# Side-chain swaps in a minibinder against an Ead/Ea22-like family protein

Target, an Ead/Ea22-like family protein: MSINKGEPMSNIDKQALLGADKHANQHRLSRLIIEANSAELRAIAEAVEQYTDQLIAALADSEKRIAELESKLSKPVLLPKTNGYWTEQEKAYEEAITLAKRQVRLAGFSVEDM

Starting 75-residue minibinder: SSIAEMIERLNKLLDKGIAKIKRAAAANEEEEEEEERERDRERERAARRAGGITPKEAARAIDIMRDIQRQFNSL

Computed backbone of the complex, before any changes:
């Protein structure tokens, strides 16, 4: 797995859109609306500003939810502690928990004892 | 995705807006280069009096909208 500059270019572009580009666009569109000589131009610019704001808000919300999910996925799955076994029933239990832990790790999660 | 659909709608909105701005600005254009600077000032004044889109406004608005298109299409 690449750790380096292979980060998707779309993530860098998203940061620009949510930061510097957002502010530049808001400023330029606001000035265009204020300075517009034509009601038609003002209406077009206002529609663009309104929709761009909605899209930026949706993108920011999507990025927040992705970060929340990534945070949750980074937390270990808690599974019962395995202490060894004394009977055939306890052996079956311990083996089942061990298999479960293995499957959880294979799915890409970390595991911790409860 | 919902974001991809919104970007497509933004592109349509921008294309439509740019086309309207070009049509409104082009209504008064003439082709004589040697007098173009003087005619540009007269077209600017006439458009201001009529409340229309002036050539300078159109160029600026189209530039802003093209920039916005480029920004979102890079995603």
């Amino acid at each position: 797995m690449s750790i380096n500059k292979g980060e998707p270019m779309s993530n860098i572009d998203k940061q620009a859109l949510l930061g510097a580009d957002k502010h530049a666009n808001q400023h330029r569109l606001s000035r265009l609306i204020i300075e517009a000589n034509s009601a038609e131009l003002r209406a077009i610019a206002e529609a663009v500003e309104q929709y761009t704001d909605q899209l930026i808000a949706a993108l920011a919300d999507s990025e927040k939810r992705i970060a929340e999910l990534e945070s949750k996925l980074s937390k270990p799955v808690l599974l019962p502690k395995t202490n060894g076994y004394w009977t055939e029933q306890e052996k079956a239990y311990e083996e089942a928990i061990t298999l479960a832990k293995r499957q959880v790790r294979l799915a890409g999660f970390s595991v911790e004892d409860m | 995705s919902s974001i991809a659909e919104m970007i497509e709608r933004l592109n349509k909105l921008l294309d439509k807006g740019i086309a309207k701005i070009k049509r409104a600005a082009a209504a008064n254009e003439e082709e004589e280069e040697e007098e173009e600077r003087e005619r540009d000032r007269e077209r600017e004044r006439a458009a201001r009096r009529a409340g229309g889109i002036t050539p300078k406004e159109a160029a600026r608005a189209i530039d802003i909208m093209r920039d916005i298109q480029r920004q979102f299409n890079s995603l």

The site was largely helical. It combined a hydrophobic stretch (target Leu41, Ile44, Val48, Tyr51 and Leu55), a more polar face (Asp21, Asn25, Arg28 and Glu35, interspersed with Leu29 and Leu32) and a loop containing Asn37 and Ser38. Binder helix 1 lay along the hydrophobic stretch, and helix 3 along the polar face.

All structures and binding outcomes described here were computed, not measured. Each design was made from the baseline, the best sequence up to that point, and swaps always refer to binder residues.

## 1. p.Leu13Arg/p.Glu57Asp

The p.Leu13Arg/p.Glu57Asp variant looked like a worse binder than the baseline in the predictions and had no reliable pose. Leu13 had rested against target Ala47, Val48 and Tyr51, while Glu57 had hydrogen-bonded to the target's Asn37 backbone. Charge in a hydrophobic patch or aspartate's shorter reach could explain the loss.

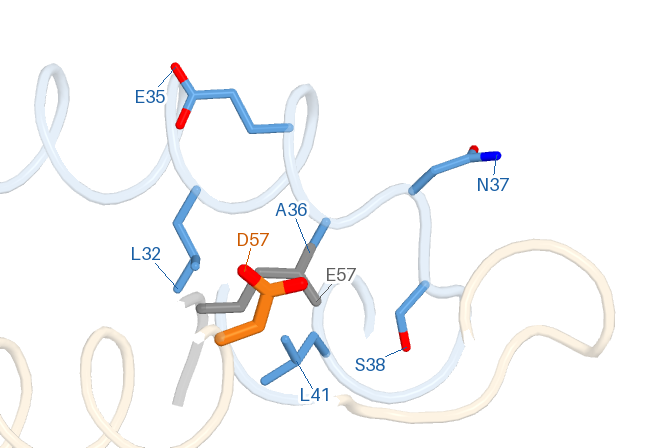
The p.Glu57Asp swap near target Asn37 and Leu41, with the old side chain gray, the new one orange and target residues blue. These views use one predicted model apiece and draw its polar contacts as dashes; the text follows the consensus of the predictions, so the two can differ.

## 2. p.Ile53Tyr/p.Ala61Glu

Benchmarked against the baseline, p.Ile53Tyr/p.Ala61Glu ranked far lower for predicted binding, and its placement was uncertain. Loop residue Ile53 had contacted target Ser38 and Leu41, and Ala61 in helix 3 had faced target Leu32. Both replacements were larger, and glutamate may have forced a charge against the leucine.

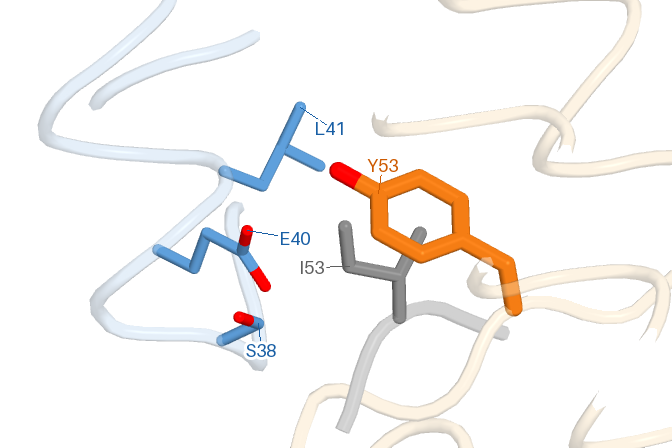
The p.Ile53Tyr swap, laid onto the earlier pose, beside target Ser38, Glu40 and Leu41.

## 3. p.Asp63Ser/p.Phe72Tyr

The p.Asp63Ser/p.Phe72Tyr pair was predicted to be favorable for binding and became the baseline. In helix 3, Asp63 had lacked a steady contact, whereas Ser63 grazed target Arg28. Tyr72 kept phenylalanine's packing on target Leu55 but not on Leu17 or Ile56. Elsewhere, binder Arg48 gained a backbone hydrogen bond with target Asn37. These mixed changes did not clearly explain the gain.

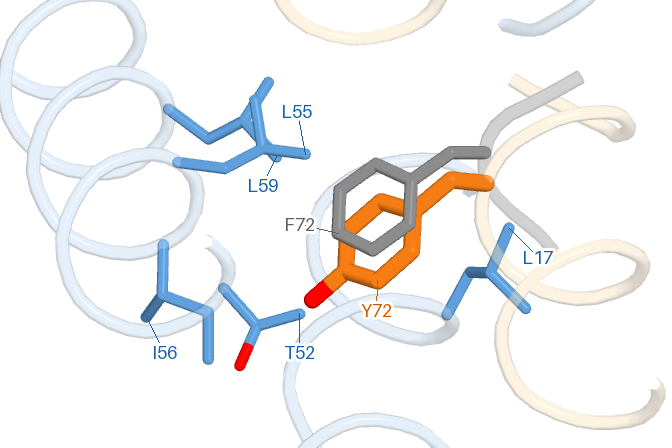
The p.Phe72Tyr swap among target Leu17, Leu55 and Ile56.

## 4. p.Leu13His/p.Arg48Lys/p.Gly52Ala/p.Ile68Met

Together, p.Leu13His/p.Arg48Lys/p.Gly52Ala/p.Ile68Met pushed predicted binding sharply downward, leaving no dependable pose. Leu13 had packed against target Val48 and Tyr51, Ile68 against Asn25, and both Arg48 and Gly52 had formed backbone hydrogen bonds with Asn37. A more polar residue 13 or a stiffer loop at 52 may have contributed, but no swap was isolated.

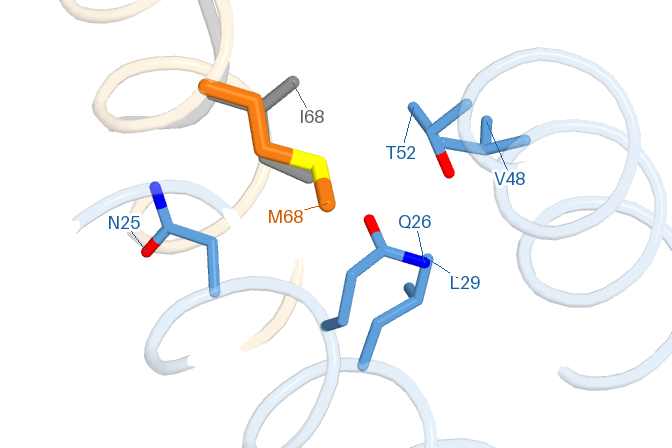
The p.Ile68Met swap near target Asn25 and Leu29.

## 5. p.Leu14Arg/p.Ala24His/p.Gly51His/p.Asp67Gln

Engineered into the baseline, p.Leu14Arg/p.Ala24His/p.Gly51His/p.Asp67Gln greatly loosened modelled binding, and no trustworthy complex emerged. Leu14 had covered target Val48, and Asp67 had formed a salt bridge with target Arg28. Ala24 and Gly51 had only brushed the target. Adding charge beside the valine and removing it opposite the arginine were both plausible costs.

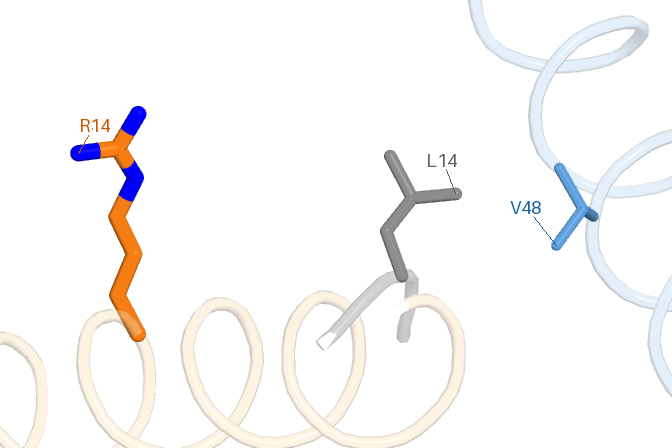
The p.Leu14Arg swap, laid onto the earlier pose, beside target Val48.

## 6. p.Glu29Ala/p.Arg48Glu/p.Gln71Thr/p.Tyr72Phe

The p.Glu29Ala/p.Arg48Glu/p.Gln71Thr/p.Tyr72Phe variant looked neither better nor worse in predicted binding and was not retained. Thr71 preserved the hydrogen bond to target Asn25, and Phe72 added packing on target Lys22, Ile56 and Leu59. However, Glu48 lost arginine's hold on target Asn37, while position 29 remained out of contact. Gains and losses may have cancelled.

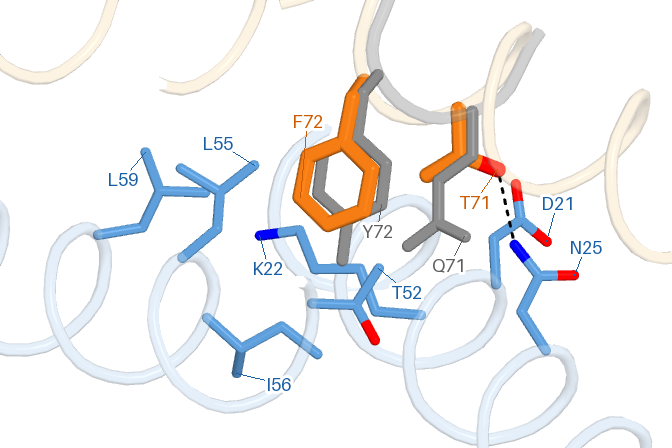
The p.Tyr72Phe and p.Gln71Thr swaps near target Lys22, Asn25, Leu55 and Ile56.

## 7. p.Met6Tyr

Against the baseline, p.Met6Tyr ranked far lower for computed binding and could not be placed with confidence. Met6 in helix 1 had nestled among target Tyr51, Gln54, Leu55 and Ala58, with a backbone hydrogen bond to Tyr51. This lone swap suggested that the space suited a flexible, unbranched chain better than a rigid ring.

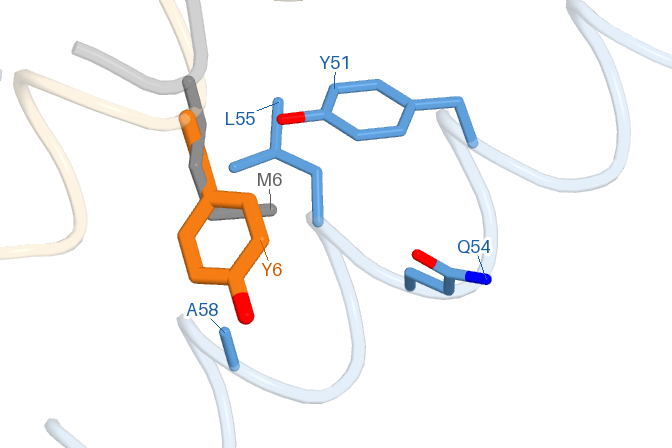
The p.Met6Tyr swap among target Tyr51, Gln54, Leu55 and Ala58.

## 8. p.Gln71Arg

The p.Gln71Arg swap was predicted to be unfavorable for binding. Gln71, near the end of helix 3, had packed on target Asp21 and hydrogen-bonded to Asn25. Arginine exchanged these contacts for a salt bridge with Asp21, which apparently did not compensate for losing Asn25.

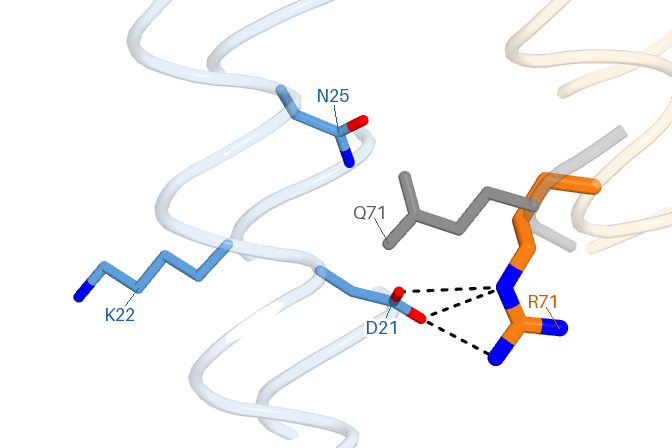
The p.Gln71Arg swap beside target Asp21, Lys22 and Asn25.

## 9. p.Gly52Asn

On its own, p.Gly52Asn drove predicted binding far downward. Asparagine kept this loop position's backbone hydrogen bond with target Asn37, but the one from binder Arg48 disappeared. That seemed a small change for so large a drop, and the loop may have needed glycine's small size or backbone freedom.

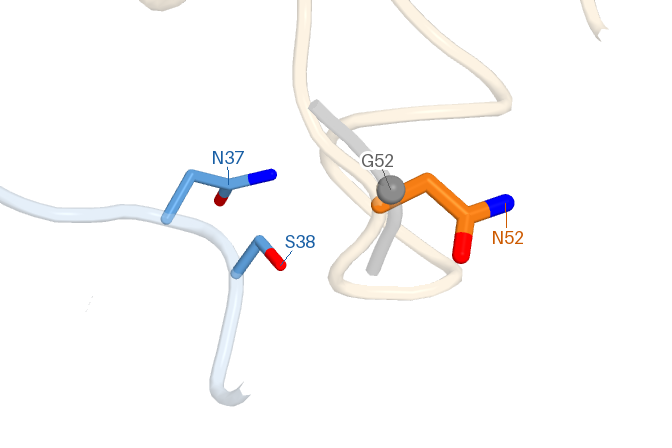
The p.Gly52Asn swap beside target Asn37 and Ser38.

## 10. p.Gln71Thr

Introduced alone, p.Gln71Thr tightened modelled binding and was carried forward. Threonine gave up packing on target Asp21 but kept the Asn25 hydrogen bond, and neighboring binder Tyr72 gained contact with target Lys22. Some contacts with target Asn37 were lost. Set beside the arginine result, this suggested a preference for a short partner for Asn25, although design 6 had shown no net gain with the same swap among others.

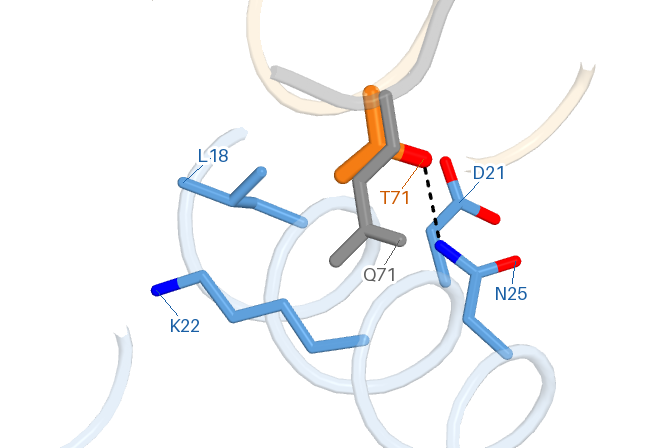
The p.Gln71Thr swap near target Asp21, Lys22 and Asn25.

## 11. p.Lys20Ser/p.Glu44Arg/p.Gly51Thr/p.Ile68Gln

The p.Lys20Ser/p.Glu44Arg/p.Gly51Thr/p.Ile68Gln variant looked like a far worse binder computationally, with no credible pose. Lys20 had lain against target Ile44, Ile68 against Asn25 and Leu29, and Gly51 had made a backbone hydrogen bond with Ser38. Glu44 had no steady partner. Lost nonpolar packing at 20 and 68 was one possible cause.

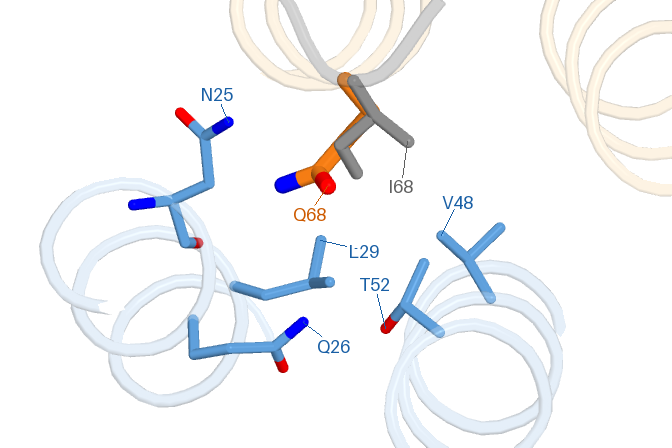
The p.Ile68Gln swap near target Asn25 and Leu29.

## 12. p.Gly51Asp/p.Asp67Trp

Benchmarked against the baseline, p.Gly51Asp/p.Asp67Trp ranked about equally for predicted binding and was set aside. Asp51 only skimmed target Ser38, losing the backbone hydrogen bond. Trp67 replaced the salt bridge to target Arg28 with packing on Arg28 and Ala24. Aromatic rings often lie well against arginine, which may have offset the lost charge pair.

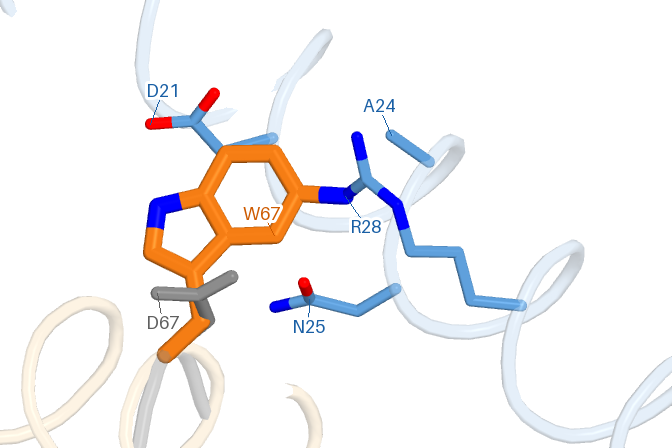
The p.Asp67Trp swap beside target Ala24 and Arg28.

## 13. p.Ile3Val/p.Leu14Tyr/p.Glu57Gln/p.Asp67Glu

The p.Ile3Val/p.Leu14Tyr/p.Glu57Gln/p.Asp67Glu combination was computed to be strongly unfavorable for binding, and its pose was unresolved. All the replaced residues had engaged the target: Ile3 at Leu55, Ala58 and Leu59, Leu14 at Val48, Glu57 at Asn37 and Leu41, and Asp67 at Arg28. Even mostly conservative swaps may have disturbed the fit, but their effects could not be separated.

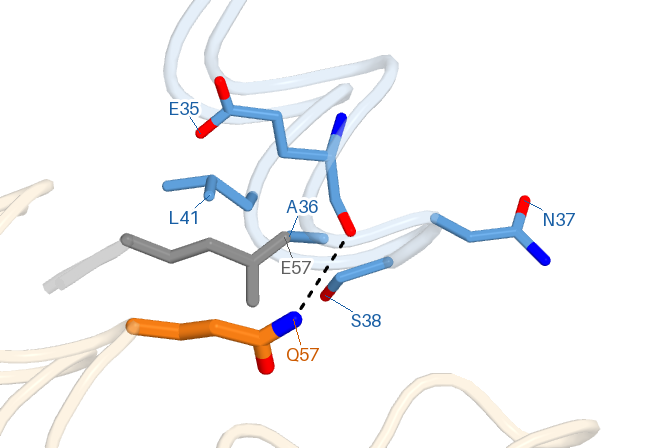
The p.Glu57Gln swap near target Asn37 and Leu41.

## 14. p.Lys22Ala/p.Arg39Thr/p.Arg48Glu/p.Thr54Pro

Collectively, p.Lys22Ala/p.Arg39Thr/p.Arg48Glu/p.Thr54Pro pushed predicted binding upward, giving a new baseline. None of these positions held a steady target contact before or after, although binder Ala61 gained packing on target Leu41. The benefit was presumably indirect, perhaps from reduced positive charge or from proline stiffening the loop before helix 3.

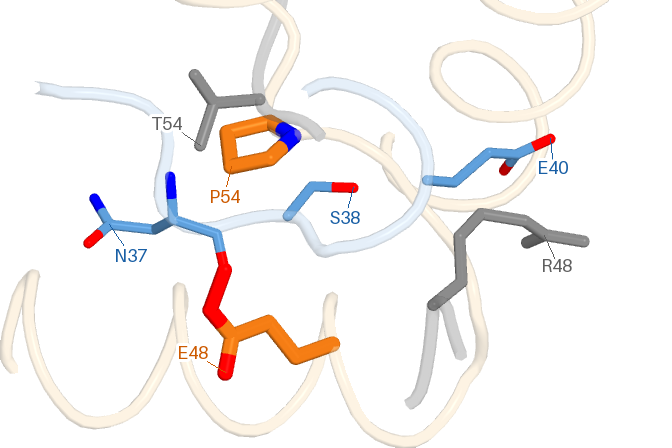
The p.Arg48Glu and p.Thr54Pro swaps, shown with target Asn37, Ser38 and Glu40.

## 15. p.Arg41Glu/p.Glu44Asp/p.Ala46Glu/p.Glu48Arg

Engineered into the baseline, p.Arg41Glu/p.Glu44Asp/p.Ala46Glu/p.Glu48Arg preserved modelled binding and was not adopted. These helix 2 positions lacked steady target contacts in either form, which probably explained their tolerance of charge reversals. Restoring Arg48 at no net cost also cautioned against crediting Glu48 alone for the preceding gain.

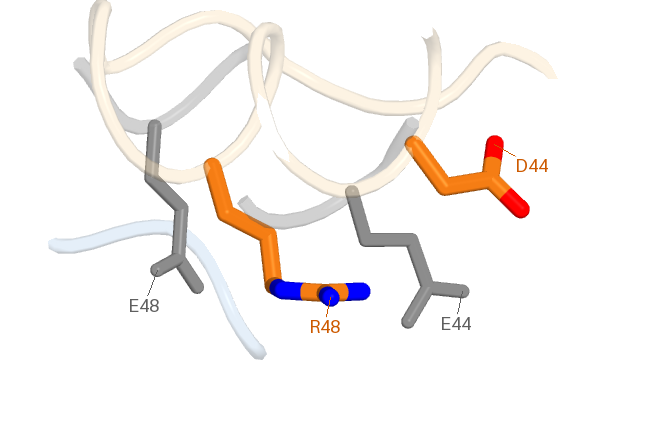
The p.Glu44Asp and p.Glu48Arg swaps, with the old binder laid onto the new pose and no target residue close enough to draw.

## 16. p.Ile53Lys

The p.Ile53Lys variant looked no better or worse in predicted binding, so Ile53 stayed. Lysine gave up packing on target Leu41 and made only glancing contact with Ser38, while binder Met65 gained contact with target Ile44. The isoleucine contact thus appeared dispensable, perhaps because other binder residues also covered Leu41.

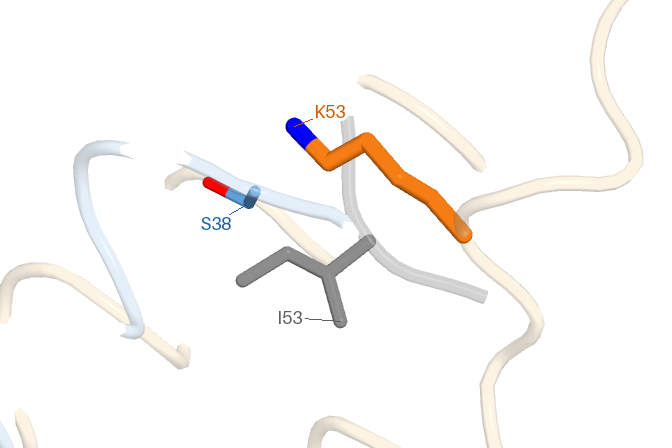
The p.Ile53Lys swap beside target Ser38, with the old binder laid onto the new pose.

## 17. p.Gly17Ser/p.Tyr72Phe

Compared with the baseline, p.Gly17Ser/p.Tyr72Phe ranked about level for computed binding and was not kept. Ser17 in helix 1 lightly touched target Val48 as well as Ile44. Phe72 retained packing on target Lys22 and Leu55 and exchanged Leu59 for Ile56. As in design 6, the ring seemed to serve with or without its hydroxyl.

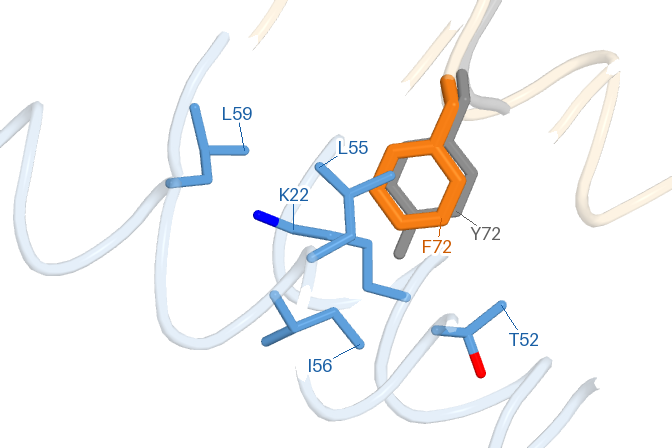
The p.Tyr72Phe swap among target Lys22, Leu55, Ile56 and Leu59.

## 18. p.Ile21Leu

The p.Ile21Leu swap was predicted to be neutral for binding, leaving the baseline unchanged. Like isoleucine, leucine packed from helix 1 onto target Leu41 and Ile44. Hydrophobic bulk apparently mattered more here than the position of the branch.

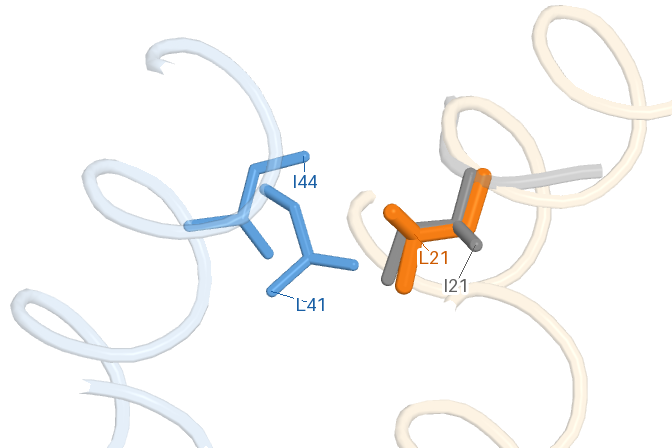
The p.Ile21Leu swap against target Leu41 and Ile44.

## Final design and the target's preferences

Design 14 was the best overall, with a confidently modelled interface and far better predicted binding than the start. It carried p.Lys22Ala/p.Arg39Thr/p.Arg48Glu/p.Thr54Pro/p.Asp63Ser/p.Gln71Thr/p.Phe72Tyr.

Final sequence: SSIAEMIERLNKLLDKGIAKIARAAAANEEEEEEEERETDRERERAAERAGGIPPKEAARAISIMRDIQRTYNSL

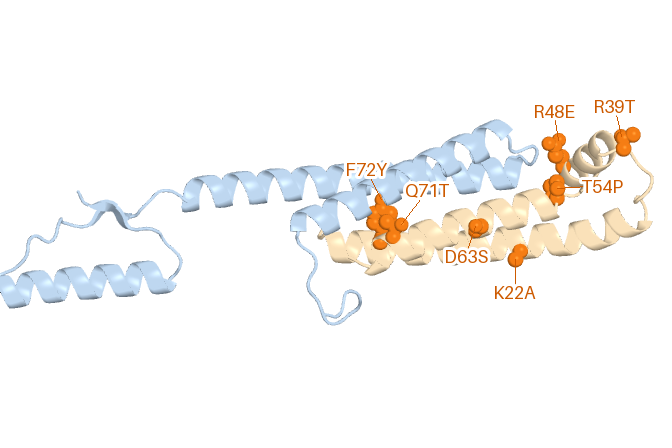
The final complex, with the target pale blue, the binder pale orange and side chains differing from the start shown as orange spheres.

The predictions favored a hydrophobic face on binder helix 1, where Ile3, Met6, Ile7, Leu10, Leu13, Leu14 and Ile21 or Leu21 covered the target from Leu41 to Leu59. On helix 3, they favored compact nonpolar Ala61, Ile64 and Ile68 along the target's Asn25-to-Leu32 stretch, and an aromatic ring at 72 against target Leu55. The polar pairings were binder Glu57 with target Asn37, Arg60 with Glu35, Ser63 and Asp67 with Arg28, and the short Thr71 with Asn25. Tryptophan at 67, lysine at 53 and charge changes on helix 2 appeared tolerated.

The clearest changes to avoid, each predicted to weaken binding alone, were tyrosine at binder position 6, asparagine in place of Gly52 and arginine at 71. Polar or charged replacements at 13, 14, 61 and 68, and changes to Glu57, also appeared risky, although they were tested only alongside other swaps.